Q: The target is the cyanobacterial crossover junction endodeoxyribonuclease RuvC, and the binder is a 93-residue minibinder.

Target sequence: MGNLVNVAQARGVIVLVLNQHNIEPIEFSPPQIKQALTGHGNADKSDVQEAVKRELSLDHIPRPDDAADAIAAALTCWLIA

Starting design: QSLIARVAVELTQELAAHSSGSSAEEIFDFVIDFIEDKIEEAEEDEDEDDDDVEELKAILLAVKILRRAARRGHPKYALSFLATMLLDLLSSN

Predicted structure:
């Protein structure tokens, strides 16, 4: 119960901050991320991960997989913007 | 409640308290400083899960990339994605 109230309050705060800047949330679809990072909307996950590693000059693909996906989405924002 | 969820909740509360009138760059600088402090705290806490700390470091890298997008002249796009990331982190817990 306490965790649910804190989460709901946090979501309300995020919405308020977005409204203060006149912004709607953006999400990128998997094909959009794939197209932006590899040039191919049908690329597989390993192709995307290698593109992330190459673009950022990393020694290894970031772990865990969910974190690597977040970085890929952020790079997509950088490239499309 | 996971480290990631606690950080996400605390960060959004601090943004509510301190973001009025802030530029996109000021918001990103604050978020990055906040996450860096939480990583440092978590690395010193024997009870924190190493996998959660690594995830928080990866999120920090993603936020730093978004700050570069904001500096490139796309602050609203970068802020919108930052908000989407926070909403996703809150939803997964």
């Amino acid at each position: 119960m306490g965790n649910l109230v804190n989460v709901a309050q946090a979501r309300g705060v995020i919405v308020l901050v977005l409204n203060q800047h006149n912004i709607e949330p953006i999400e990128f679809s998997p094909p959009q991320i794939k197209q932006a990072l590899t040039g191919h909307g049908n690329a597989d996950k390993s192709d995307v991960q290698e593109a992330v590693k190459r673009e950022l000059s990393l020694d290894h693909i970031p772990r865990p997989d969910d974190a690597a996906d977040a970085i890929a989405a952020a790079l997509t924002c950088w490239l499309i913007a | 409640q996971s480290l990631i969820a606690r950080v996400a909740v605390e960060l959004t509360q601090e943004l509510a308290a301190h973001s009025s009138g802030s530029s996109a760059e000021e918001i990103f600088d604050f978020v990055i400083d906040f996450i860096e402090d939480k990583i440092e705290e978590a690395e010193e806490d024997e009870d924190e899960d190493d996998d959660d700390v690594e995830e928080l470091k990866a999120i920090l890298l993603a936020v730093k990339i978004l700050r570069r997008a904001a500096r490139r002249g796309h602050p609203k796009y970068a802020l919108s994605f930052l908000a989407t990331m926070l909403l996703d982190l809150l939803s997964s817990n």

How does this design sit?

A: Its third helix lies along the target's Ala67, Ile71, Ala74 and Trp78. Its fourth crosses the target loop around Ile26 and reaches the helix bearing Arg11 and Ile14, which its first helix also touches. All structures and effects on binding here are computed estimates, not measurements.

Q: The binder's Ser91 hydrogen-bonds to the target's Arg11. What does S91Y do to predicted affinity?

A: It holds steady, so the starting design remains the baseline. Tyr91 lies against the target's Val7 and Arg11, perhaps making up in packing for the lost hydrogen bond.

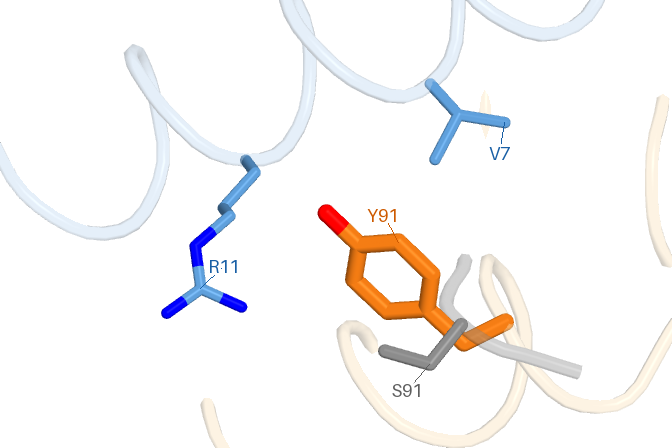
S91Y beside the target's Val7 and Arg11, with the old side chain gray, the new one orange and target residues blue. Dashes in these pictures mark polar contacts in a single prediction; only those that persist from model to model count as bonds in the text.

Q: The binder's Leu87 rests on the target's Arg11 and Ile14. True or false: L87I alters predicted binding very little.

A: True, and the baseline stays. Ile87 meets the same partners, suggesting that either hydrophobic shape fits.

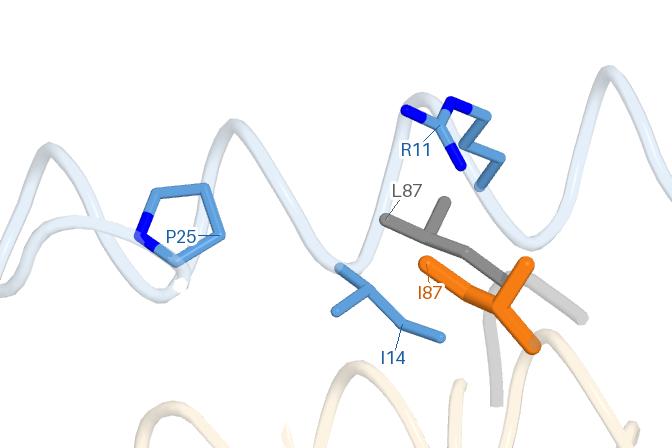
L87I with the target's Arg11, Ile14 and Pro25.

Q: The binder's Arg72 lies against the target's Trp78 and hydrogen-bonds to its backbone. Which way does predicted binding move with R72F?

A: It stays flat, and Arg72 is kept. Phe72 still touches the tryptophan but cannot form the hydrogen bond, which therefore seems dispensable.

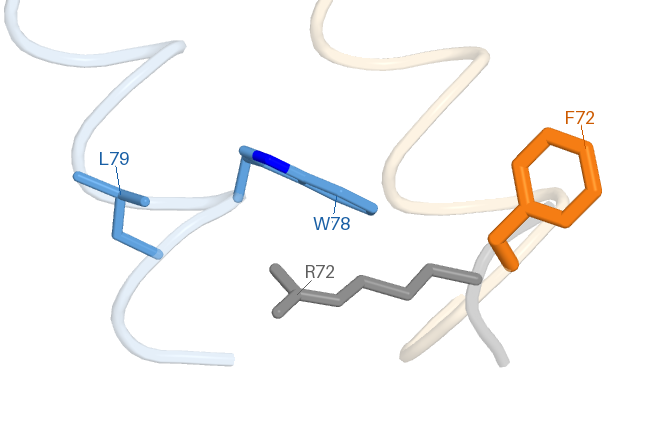
R72F with the target's Trp78 and Leu79.

Q: The binder's Ile27 only grazes the target's His21. How does predicted affinity respond to I27M?

A: It is about the same, so the change is left out. Met27 merely brushes the target's Val17 and His21, probably too lightly to matter.

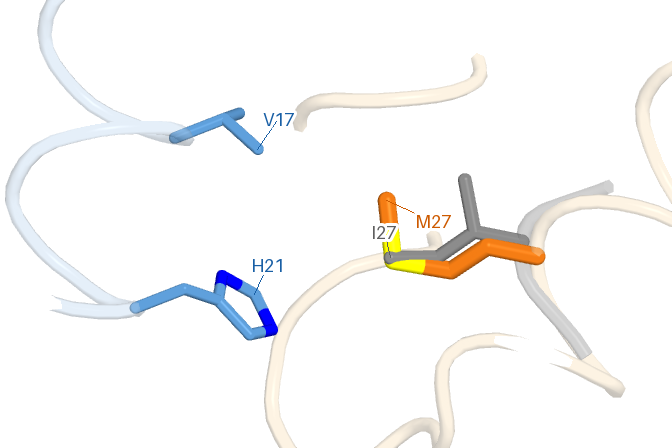
I27M near the target's Val17 and His21.

Q: The binder's Phe81 nestles against the target's Phe28, Ala73 and Ala74. True or false: F81Y makes little difference to predicted binding.

A: False; predicted binding improves, and this mutant becomes the baseline. Tyr81 touches the target's Ile26, Phe28 and Ala73, while the binder's Ala62 gains the target's Ala70. The new hydroxyl shows no hydrogen bond to the target, and backbone bonds to the target's Ile26 and Ala81 are lost, so the benefit may lie in shifted packing.

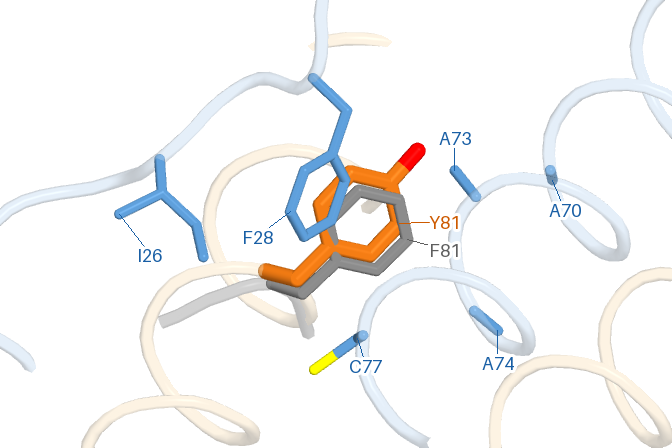
F81Y among the target's Ile26, Phe28, Ala70, Ala73, Ala74 and Cys77.

Q: The binder's Ala58 sits against the target's Ala67. In which direction does A58G take predicted binding?

A: Upward, and Gly58 joins Tyr81 in the baseline. Glycine makes only faint contact with the target's Ala67 and Ile71. Removing the methyl may let the helix settle more comfortably, though the contacts alone do not explain the gain.

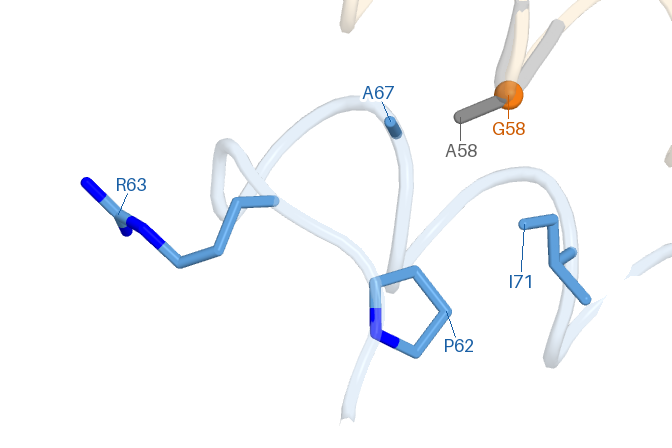
A58G with the target's Pro62, Arg63, Ala67 and Ile71.

Q: The binder's Ala16 touches the target's Val13, Ile27 skims Val17 and His21, Ala78 grazes Cys77, and Leu90 meets Ala10 and Arg11. What happens to predicted affinity with A16V+I27N+A78L+L90I?

A: It falls sharply, and none of these is kept. The binder's Val16 retains its partner, Asn27 hydrogen-bonds to the target's His21, Leu78 presses on its Cys77, and Ile90 shifts toward its Asn6 and Val7. The binder's Ser80 loses its backbone-to-backbone bond with the target's Ile26. Larger side chains may displace the fourth helix, but no single change can be blamed.

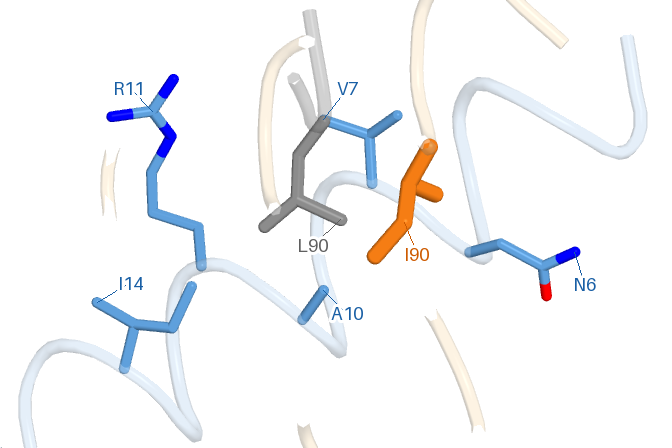
L90I with the target's Asn6, Val7, Ala10, Arg11 and Ile14.

Q: The binder's Tyr81 contacts the target's Ile26, Phe28 and Ala73. True or false: Y81F leaves predicted binding nearly unchanged.

A: False; it deteriorates, so Tyr81 stays. Phe81 keeps those partners and adds the target's Ala74 and Cys77, so more contacts need not mean a better fit. Tyrosine is favored over phenylalanine with either alanine or glycine at binder position 58, for reasons the contacts leave unclear.

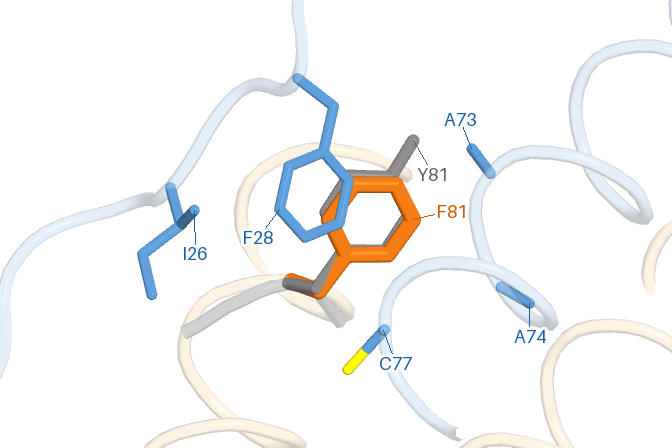
Y81F among the target's Ile26, Phe28, Ala73, Ala74 and Cys77.

Q: The binder's Ala83 touches the target's Leu18. Where does predicted binding go with A83L?

A: Nowhere much, and the baseline stands. Leu83 spreads over the target's Ile14, Val17 and Leu18, but the main-chain bond between binder Ser80 and target Ile26 disappears. The two effects may cancel.

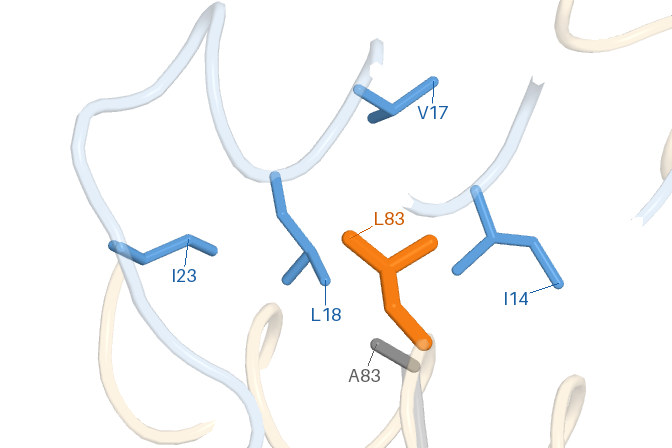
A83L with the target's Ile14, Val17, Leu18 and Ile23.

Q: The binder's Val9 meets the target's Asn6, Ala24 brushes His21, and Tyr81 contacts Ile26, Phe28 and Ala73. Its Ser80 lies on the target's Pro25 and Ile26, bonding to the backbone of Glu24 and Ile26. How does V9I+A24I+S80G+Y81V affect predicted affinity?

A: It rises greatly, and all four changes enter the baseline. The binder's Ile9 stays on the target's Asn6, and Ile24 now rests against its His21. Gly80 keeps the main-chain bond to the target's Ile26, while Val81 fits against its Ile26, Phe28 and Cys77. The binder's Lys76 also gains a bond to the backbone of target His21. Smaller residues at 80 and 81 may let the helix nestle against the loop, but the credit belongs to the set.

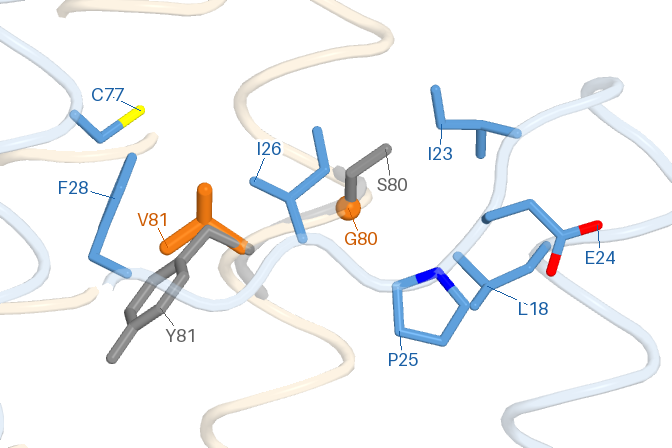
Y81V and S80G with the target's Leu18, Ile23, Glu24, Pro25, Ile26, Phe28 and Cys77.

Q: The binder's Glu55 touches the target's Pro64 and sits near the like charge of its Asp66. True or false: E55N has little effect on predicted binding.

A: False; it weakens, and Glu55 stays. Asn55 keeps the proline contact, removes the like-charge pairing and hydrogen-bonds to the backbone of target Ala67, so the contacts do not account for the loss. Asparagine's poorer helix-forming tendency may contribute.

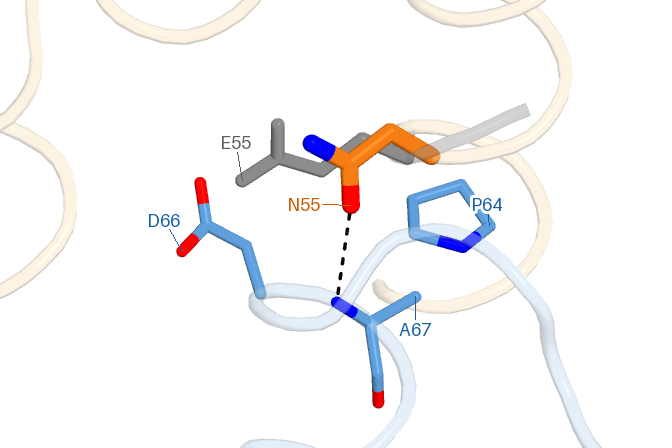
E55N with the target's Pro64, Asp66 and Ala67.

Q: The binder's Ile9 touches the target's Asn6, Arg72 holds Trp78, Lys76 meets Ile23 and the His21 backbone, and Leu79 covers Leu18 and His21. Which way does I9E+R72Y+K76S+L79I send predicted binding?

A: Steeply downward, so the baseline is unchanged. The binder's Glu9 finds no lasting partner, and Tyr72 touches the target's Trp78 without a hydrogen bond. Ser76 only skims the target's Ile26, and Ile79 moves to its Ile23. A looser hold around the target's Leu18 and His21 is one plausible cause among several.

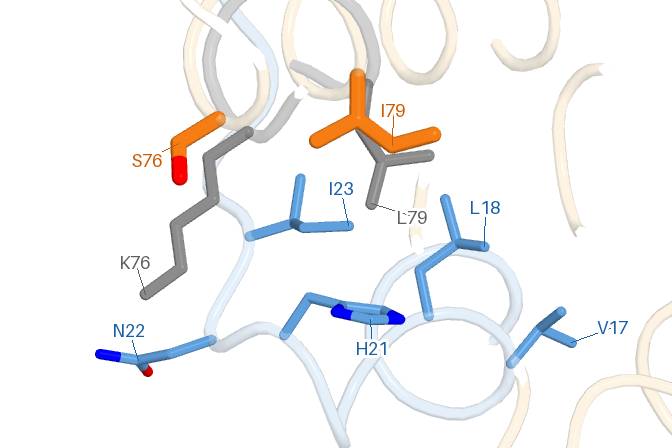
L79I and K76S with the target's Val17, Leu18, His21, Asn22 and Ile23.

Q: The binder's Ser22 bonds through its backbone to the target's His21, Gly58 skims Ala67 and Ile71, Arg72 holds Trp78, and Gly80 bonds to the Ile26 backbone. What becomes of predicted affinity with S22G+G58E+R72K+G80V?

A: It drops heavily, and the mutant is set aside. The binder's Gly22, Lys72 and Val80 lack the hydrogen bonds of the residues they replace. Val80 meets the target's Ile23 instead, Glu58 reaches its His60 and Pro62, and binder Leu61 leaves target Ile71. Filling both glycine sites may push the helices away, although neither change is tested alone.

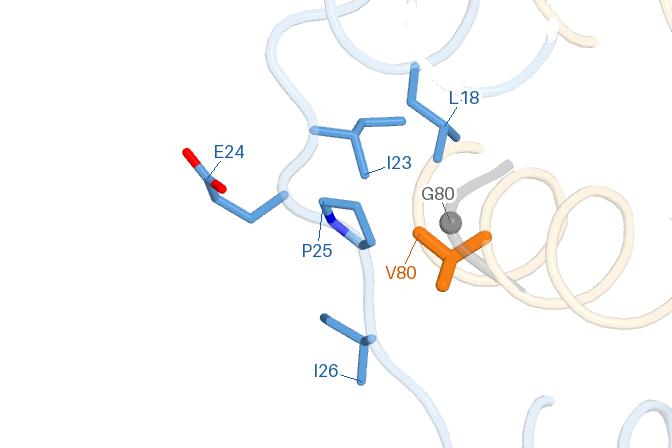
G80V with the target's Leu18, Ile23, Glu24, Pro25 and Ile26.

Q: The binder's Ile24 rests on the target's His21, Asp51 grazes Pro64, and Ala69 and Arg72 both contact Trp78. True or false: I24H+D51I+A69M+R72L hardly alters predicted binding.

A: False; it is far weaker, and the baseline holds. The binder's His24 and Leu72 keep their partners, though Leu72 makes no hydrogen bond. Ile51 meets the target's Arg63 and Pro64, and Met69 spans its Cys77, Trp78 and Ala81. Meanwhile the binder's Ser22 and Lys76 lose their bonds to target His21, hinting that the combined changes shift the binder's seating.

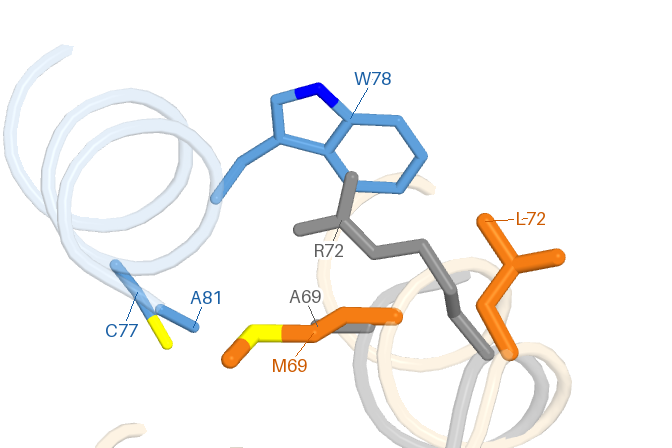
A69M and R72L with the target's Cys77, Trp78 and Ala81.

Q: The binder's Leu15, Ser23 and Ala78 lightly touch the target's Val13, His21 and Cys77 respectively, and Arg72 holds Trp78. How does predicted binding move with L15E+S23N+R72L+A78F?

A: Far downward, so nothing carries forward. The binder's Glu15 and Asn23 make no stable target contact, and Leu72 again lacks the hydrogen bond. Phe78 lodges against the target's Ala74 and Cys77, while binder Ile65 loses that alanine. Crowding is possible, as with leucine at 78 earlier, but both appear only alongside other changes.

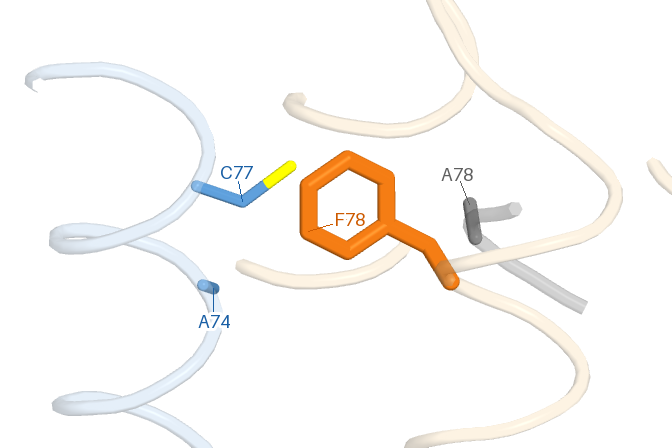
A78F against the target's Ala74 and Cys77.

Q: The binder's Thr12 contacts the target's Ala10, Val13 and Ile14. What does T12A do to predicted affinity?

A: It holds about level, and Thr12 remains. Ala12 reaches only the target's Ala10, suggesting that the other contacts add little.

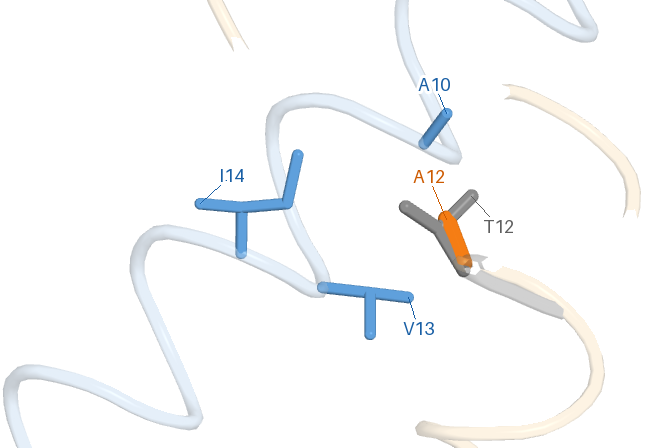
T12A with the target's Ala10, Val13 and Ile14.

Q: The binder's Leu61 leans on the target's Ile71. True or false: L61V changes predicted binding very little.

A: True, and Leu61 stays. Val61 still reaches the isoleucine, so a shorter hydrophobic side chain apparently suffices.

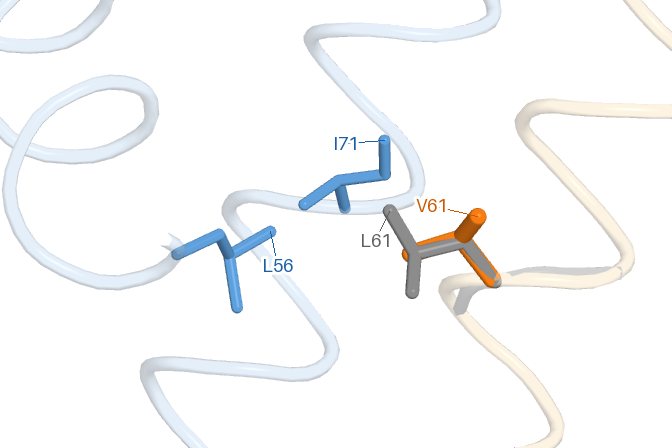
L61V with the target's Leu56 and Ile71.

Q: Which design comes out best overall?

A: The one carrying V9I+A24I+A58G+S80G+F81V relative to the start. Its predicted binding is far better, and its interface is modelled with confidence.

Final design: QSLIARVAIELTQELAAHSSGSSIEEIFDFVIDFIEDKIEEAEEDEDEDDDDVEELKGILLAVKILRRAARRGHPKYALGVLATMLLDLLSSN

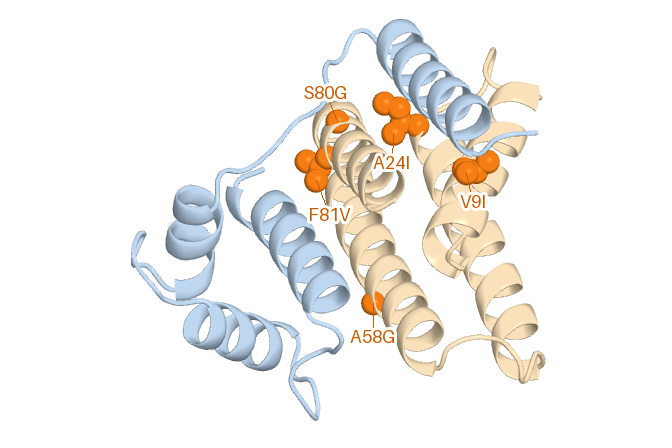
The final complex, with the target pale blue, the binder pale orange and side chains that differ from the start as orange spheres.

Q: What does this target want from a binder?

A: The predictions favor a close-fitting, mostly hydrophobic face. The binder's Leu61, Ala62, Ile65, Leu66 and Ala69 cover the target helix from Ala70 to Trp78, while Leu79, Ala83, Leu86, Leu87 and Leu90 cover the one from Ala10 to His21. The binder's Ser22, Ile24 and Lys76 gather around the target's His21.

Small residues are favored at the closest approaches: glycine at binder position 58 on its own evidence and, as part of a set, glycine at 80 and valine at 81 against the target's Ile26 loop. Binder positions 12, 61, 72, 83, 87 and 91 each tolerate the single change tried.

The predictions disfavor asparagine at binder position 55, and phenylalanine compared with tyrosine at 81. Less certainly, since the evidence comes from combined changes, they argue against bulk at 58, 69, 78 and 80, and against giving up the hydrogen bonds to the target's His21.